Substitutions in a minibinder against a Halapricum protein

The target was the twin-arginine translocation signal domain-containing protein from Halapricum.

Target sequence: MRRRRFLTGAATGAVVGTAGCIGGEVILTKDEMVPVPPEDGRIFELPSDGDEIEYIARDDRPFSVYVFGSDSALEAYKMYIDEDEETPDDRPSGVDSLSKRTVMLRGSPDELHEASTENKGREPLNVDGTGYLVLDNSNYESDPSANDERLTVQLTLKVVSSTLPI

Starting binder sequence: ESPPVREALDVLYRLLIKLYGGDNSLLDEAEKIVEKYGLTDEFKKLLEAVEKYKEEDDDESMEEVQKRMQEIIDKIAERENQ

All structures and binding changes here were computed from each variant's predicted interface, and none was measured.

The first variant carried E63G, in helix 4 of the binder. With this substitution in place, the binder was predicted to bind about as well as the starting design. The start could not be placed reliably on the target, so Glu63 had no contacts to compare, and Gly63 made no consistent contact. The starting design remained the incumbent, the best design so far and the parent of the next variant.

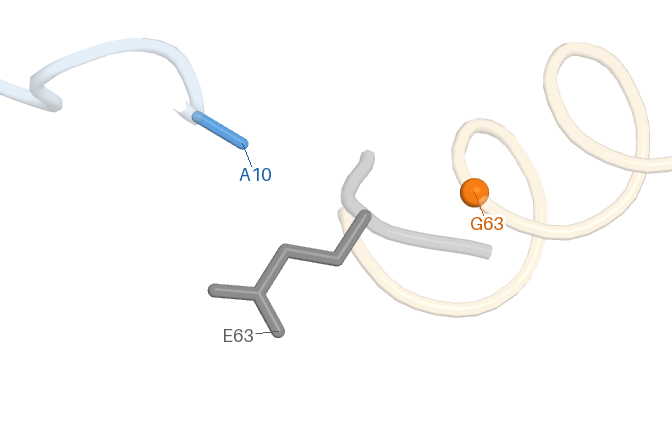
E63G is shown with target Ala10, the old side chain in gray, the new residue in orange and the target in blue. These views use one predicted model apiece and draw its polar contacts as dashes; the description keeps to bonds found in a majority of the models.

Q66N, also in helix 4, was predicted to bind far better than the incumbent. The binder now took up a defined position, with Asn66 lying against target Glu32 and Met33 and hydrogen bonding to the backbone of that methionine. Asparagine keeps the amide of glutamine on a side chain one carbon shorter, and the shorter reach may have let the helix sit close to the target strand while satisfying a backbone group. Q66N was carried forward.

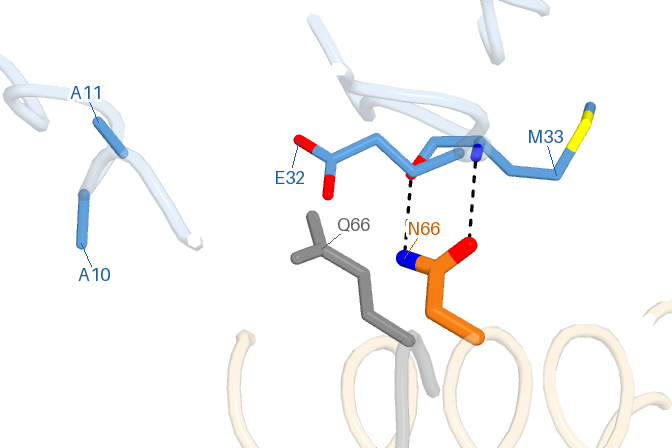
Q66N is shown with target Ala10, Ala11, Glu32 and Met33.

G21A, in helix 1, left the predicted affinity essentially flat. Gly21 had made no stable contact, whereas the methyl group of Ala21 met target Asp60. Alanine generally suits a helix better than glycine does, but neither that tendency nor the small added contact made an evident difference, and Gly21 was kept.

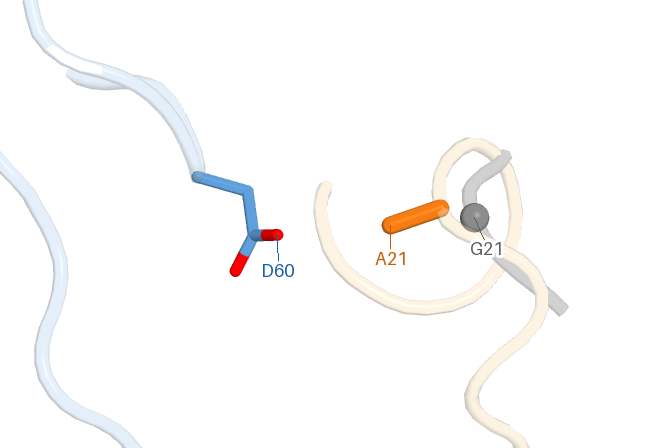
G21A appears beside target Asp60.

Next came I17W in helix 1, which would be expected to come out far behind the incumbent if tested. Ile17 had nestled among target Arg58, Asp59, Asp60 and Leu112, and with tryptophan there the binder no longer had a reliable placement. Even charged residues offer carbon atoms for a nonpolar side chain to rest on, and the space among these probably fitted isoleucine but not a large, rigid indole.

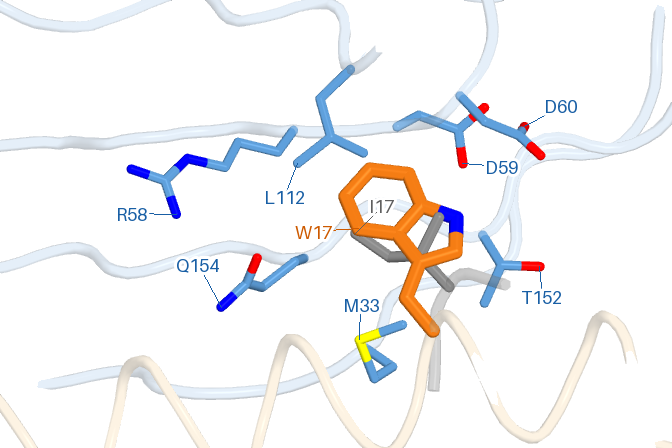
I17W is drawn among target residues including Arg58, Asp59, Asp60 and Leu112.

For the R14I variant, in helix 1, the expected binding was on par with the incumbent's. Arg14 had formed a salt bridge with target Asp110 and leaned on target Leu112. Ile14 kept only the leucine contact, and the binder shifted. Either the salt bridge was worth little, or the nonpolar contact and new placement made up for it. Arg14 stayed.

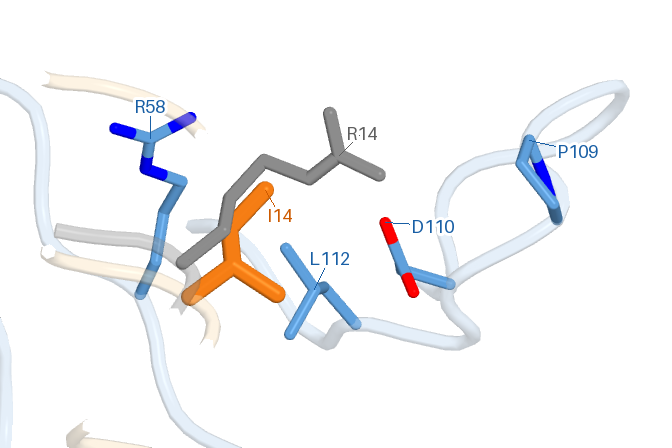
R14I is shown with target Arg58, Pro109, Asp110 and Leu112.

With M62S in helix 4, the binder was predicted to hold the target less well. Met62 had covered both Met33 and Pro35 on a target strand, while Ser62 reached only the proline. The binder moved, and its Tyr53 gained a contact with target Arg150 without making good the loss. This nonpolar patch seemed to need a longer, more hydrophobic partner than serine.

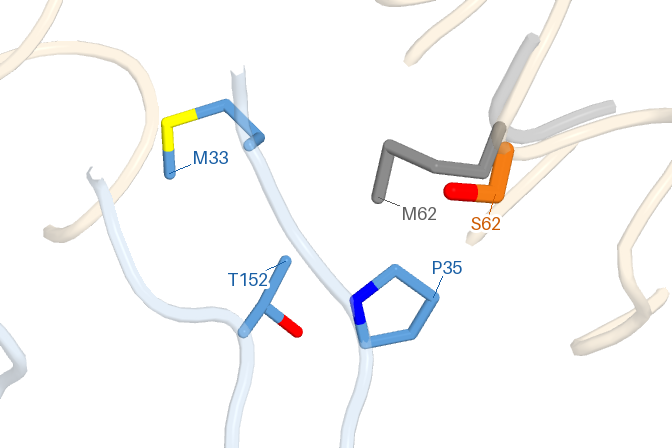
M62S appears with target Met33, Pro35 and Thr152.

Set against the incumbent, Y13S in helix 1 was modelled as a worse binder. Tyr13 had done two jobs, hydrogen bonding to the backbone of target Asp31 and resting against target Met33 and Gln154. Ser13 retained only the Gln154 contact. Elsewhere, binder Leu9 met target Asp31 and binder Arg14 hydrogen bonded to target Ser108, but these did not compensate. Serine also has a hydroxyl, but presumably held it too close to the helix to stand in for tyrosine's.

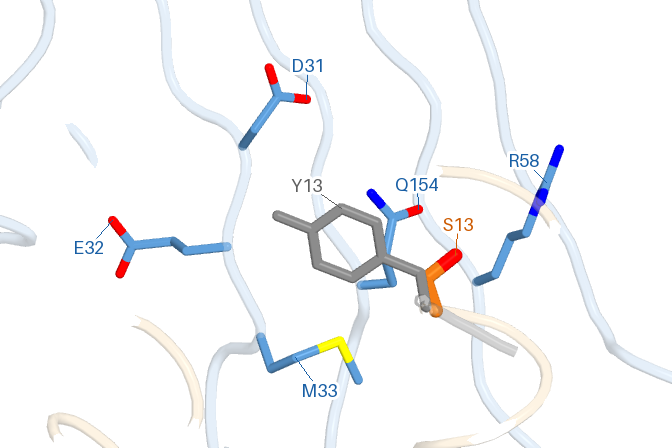
Y13S is drawn with target Asp31, Glu32, Met33, Arg58 and Gln154.

I17R, in helix 1, sent the predicted affinity sharply down. Arg17 touched target Asp59 and Asp60, formed a salt bridge with the latter and hydrogen bonded to target Gln154, but gave up isoleucine's contacts with target Arg58 and Leu112. The binder also shifted: its Lys18 lost both the packing against target Asp60 and the hydrogen bond to the backbone of target Asp110, and its Met62 left target Met33. Accommodating the long, charged side chain apparently cost much more across the interface than the new polar bonds returned.

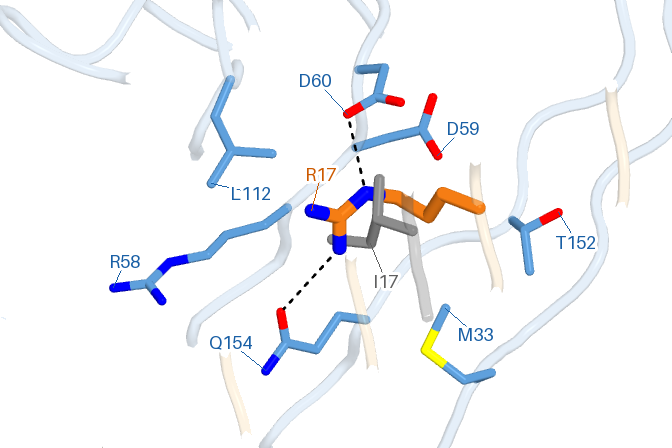
I17R is shown among target residues including Arg58, Asp59, Asp60, Leu112 and Gln154.

Y13L, in helix 1, would be expected to fall far behind the incumbent in a binding test. Where Tyr13 had engaged target Asp31, Met33 and Gln154, the leucine variant had no dependable position on the target at all. Leucine lacks both the flat ring and the hydroxyl, which suggested that hydrophobicity alone was insufficient here. The contacts did not explain why it fared worse than serine.

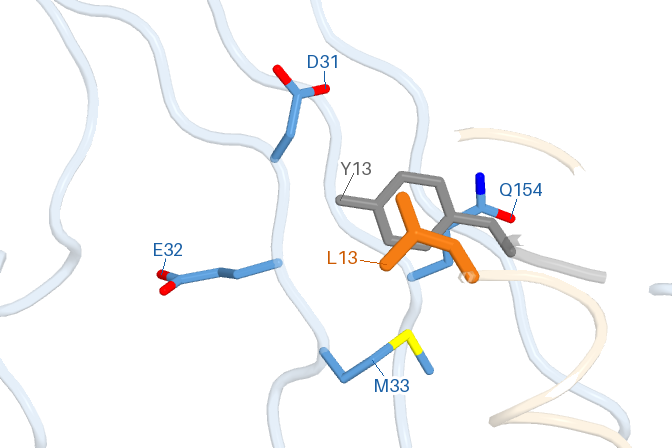
Y13L appears with target Asp31, Glu32, Met33 and Gln154.

For D59Y, in helix 4, binding was expected to match the incumbent's fairly closely. The binder's Asp59 had only grazed target Leu7 and Arg42, and the new tyrosine lay against target Pro35. Aromatic rings often pair well with proline, but this added contact brought no clear benefit, and the substitution was not retained.

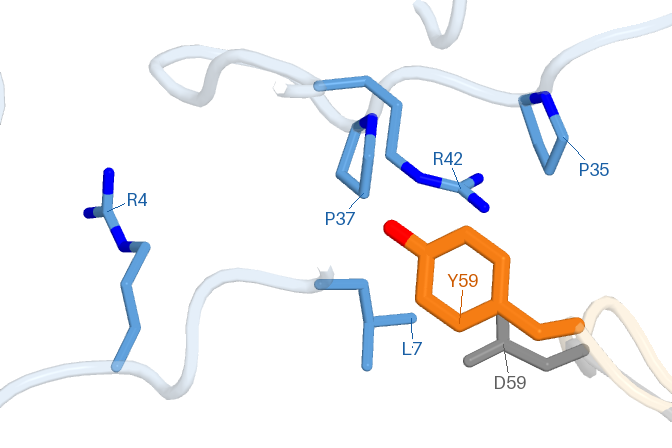
Binder D59Y is drawn with target Arg4, Leu7, Pro35, Pro37 and Arg42.

With Y53W in helix 3, the binder was modelled as binding more weakly. Tyr53 had been in only marginal contact with target Pro35, Arg150 and Thr152. Trp53 pressed against that threonine, and the binder changed position. The bulkier ring may have gained its contact at the expense of the overall fit.

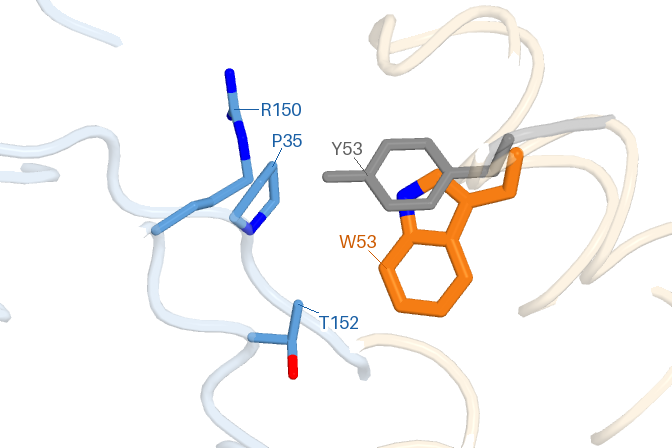
Y53W is shown with target Pro35, Arg150 and Thr152.

Compared with the incumbent, Y20I in helix 1 was predicted to bind better. Tyr20 and Ile20 both rested on target Thr152, so no change of partner accounted for the gain. One possibility was that a compact, branched side chain fitted against the threonine more comfortably than a long aromatic one. The new incumbent carried Y20I together with Q66N.

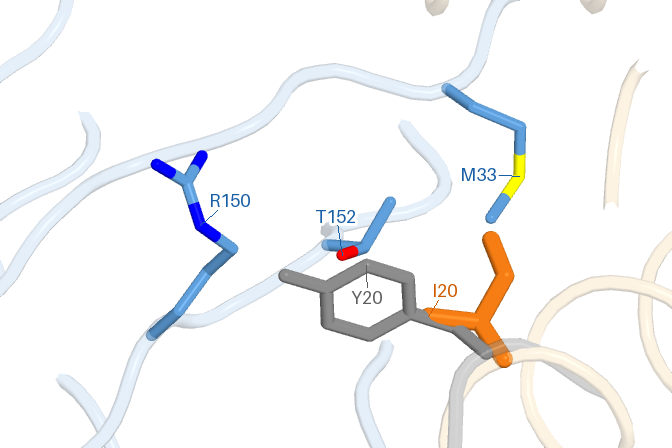
Y20I appears with target Met33, Arg150 and Thr152.

L16I, one turn away in helix 1, lowered the predicted affinity. Both Leu16 and Ile16 touched target Met33, so the contacts alone left the result unexplained. The two side chains are isomers, but isoleucine branches nearer the backbone and is somewhat less favorable in a helix. Either difference could have mattered at this position.

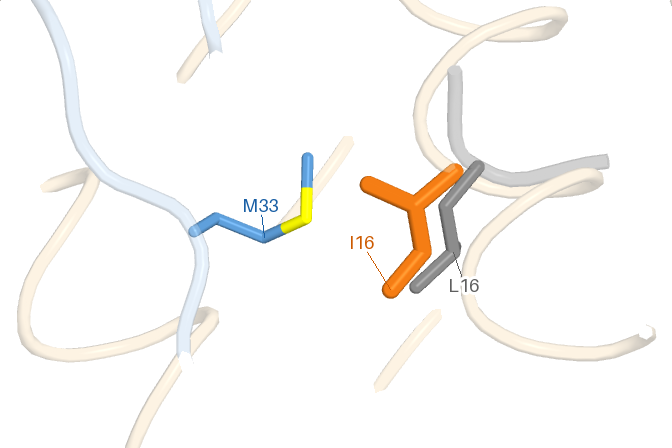
L16I is drawn beside target Met33.

If tested, Y53Q in helix 3 would be expected to trail the incumbent. In the design carrying Y20I, Tyr53 hydrogen bonded to target Arg150, whereas Gln53 found no lasting partner. Binder Met62 also exchanged its contact with target Met33 for one with target Thr152. Together with the tryptophan result, this suggested that tyrosine offered a combination of size and polar reach that neither a larger ring nor a flexible amide reproduced.

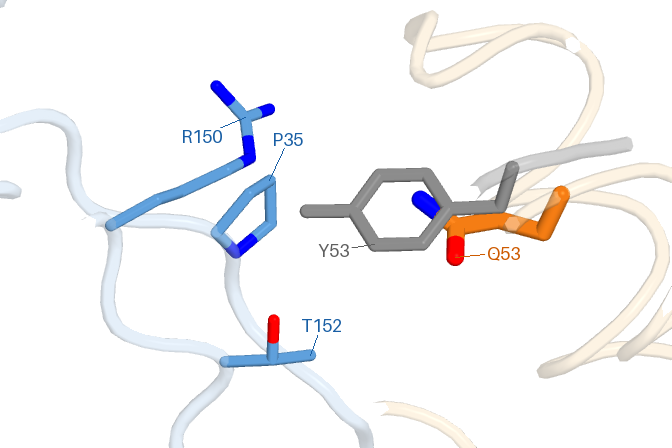
Y53Q is shown with target Pro35, Arg150 and Thr152.

For the L9K variant, in helix 1, the expected binding was stronger than the incumbent's. Leu9 had made no persistent contact, but Lys9 lay along target Asp31 and formed a salt bridge with it. The long, positively charged side chain probably helped by reaching an acidic partner from a position with no contacts to lose. L9K joined Y20I and Q66N in the incumbent.

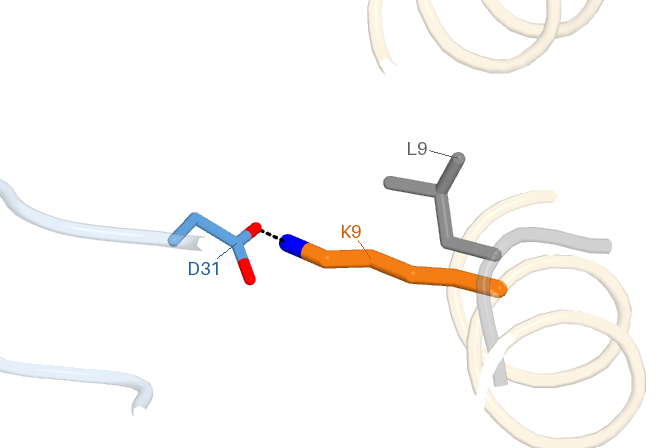
L9K appears beside target Asp31.

With D57G, in a binder loop, the design was predicted to bind much as before. Asp57 had sat against target Arg150 in a salt bridge, and Gly57 merely brushed that arginine. Meanwhile, binder Tyr53 gained a hydrogen bond to target Thr152. That bond may have offset the loss, or a salt bridge between two loops may have contributed little to begin with. Asp57 was kept.

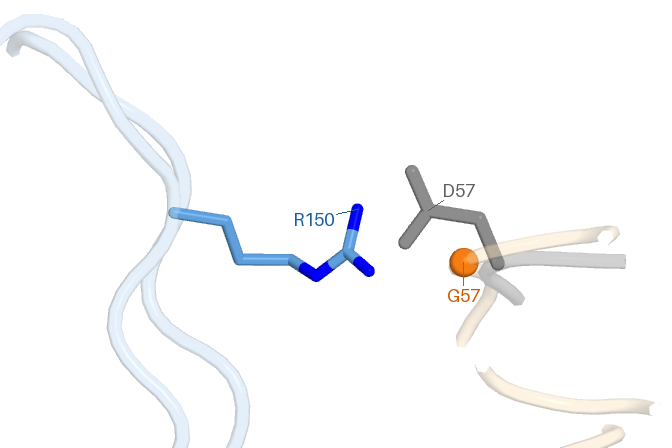
D57G is drawn with target Arg150.

G21A in helix 1, made this time in the presence of Y20I and L9K, was about equivalent to the incumbent in computed binding. Ala21 again reached target Asp60, where glycine had no regular contact. Binder Tyr13 gained a contact with target Glu32, binder Tyr53 hydrogen bonded to target Thr152, and the backbone of binder Asp57 hydrogen bonded to target Arg150. Binder Lys18, however, stopped packing against target Asp60. More contacts did not amount to a better design, and the incumbent stood.

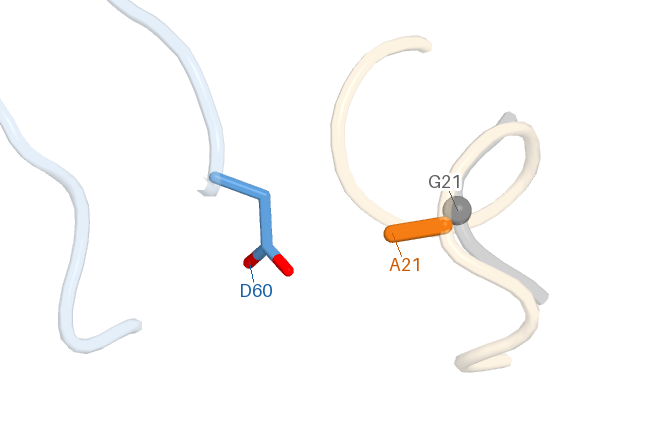
G21A is shown next to target Asp60.

I17S, in helix 1, brought the predicted affinity down. Ser17 hydrogen bonded to target Thr152 but abandoned isoleucine's contacts with target Arg58, Asp59, Asp60 and Leu112. Binder Asp10 gained a hydrogen bond to target Gln154, and binder Tyr13 traded packing against target Asp31 for Glu32. As in I17R, binder Lys18 lost its packing against target Asp60 and its bond to the backbone of target Asp110. The replacements at position 17 together pointed to a site for a medium-sized nonpolar side chain, where a small polar residue did less harm than an oversized one.

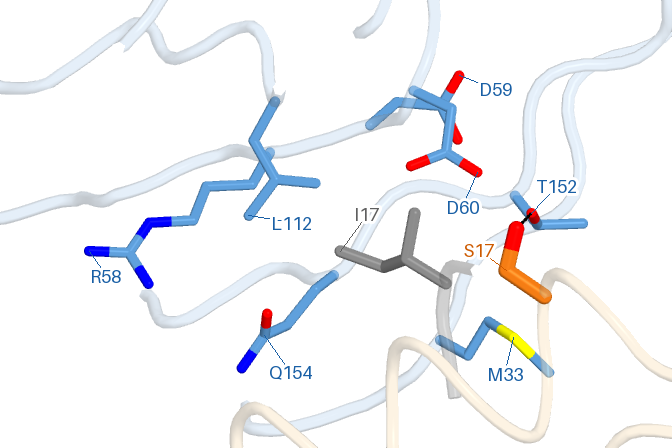
I17S appears among target residues including Arg58, Asp59, Asp60, Leu112 and Thr152.

The best design overall carried L9K, Y20I and Q66N. It was predicted to bind far better than the start, and its interface was modelled with confidence.

Final binder sequence: ESPPVREAKDVLYRLLIKLIGGDNSLLDEAEKIVEKYGLTDEFKKLLEAVEKYKEEDDDESMEEVNKRMQEIIDKIAERENQ

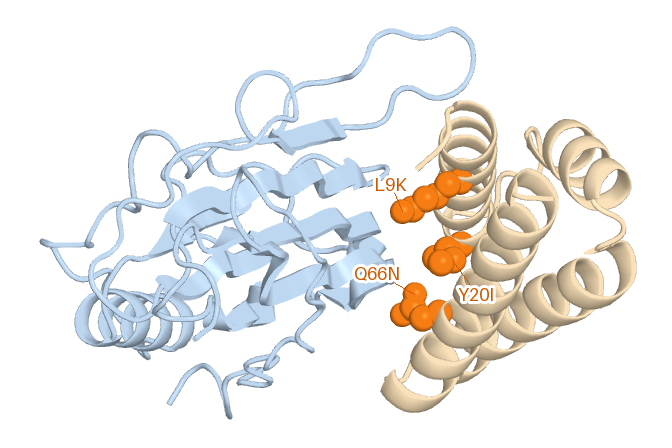
The whole final complex is shown with the target in pale blue, the binder in pale orange and the side chains changed by L9K, Y20I and Q66N as orange spheres.

The predictions favored a binder that used helices 1 and 4 to cover the target strand from Asp31 to Pro35 and to hydrogen bond with its backbone. On the binder, this meant a short amide at position 66, tyrosine at 13, leucine at 16 and a long nonpolar side chain at 62, all gathered around target Met33, with lysine at 9 to pair with target Asp31. They also favored isoleucine at binder position 17, against target Arg58 to Asp60 and Leu112, a compact nonpolar residue at 20, against target Thr152, and tyrosine at 53, near target Arg150. Binder positions 14, 21, 57 and 59 tolerated the substitutions tried, even where a salt bridge was lost.

What the predictions disfavored most was a bulky or long, charged side chain at binder position 17, leucine at 13 and the longer glutamine at 66. Serine at 13, 17 or 62, isoleucine at 16, and tryptophan or glutamine at 53 were also costly. A well-fitting side chain that preserved its neighbors' contacts generally counted for more in predicted binding than an extra contact did.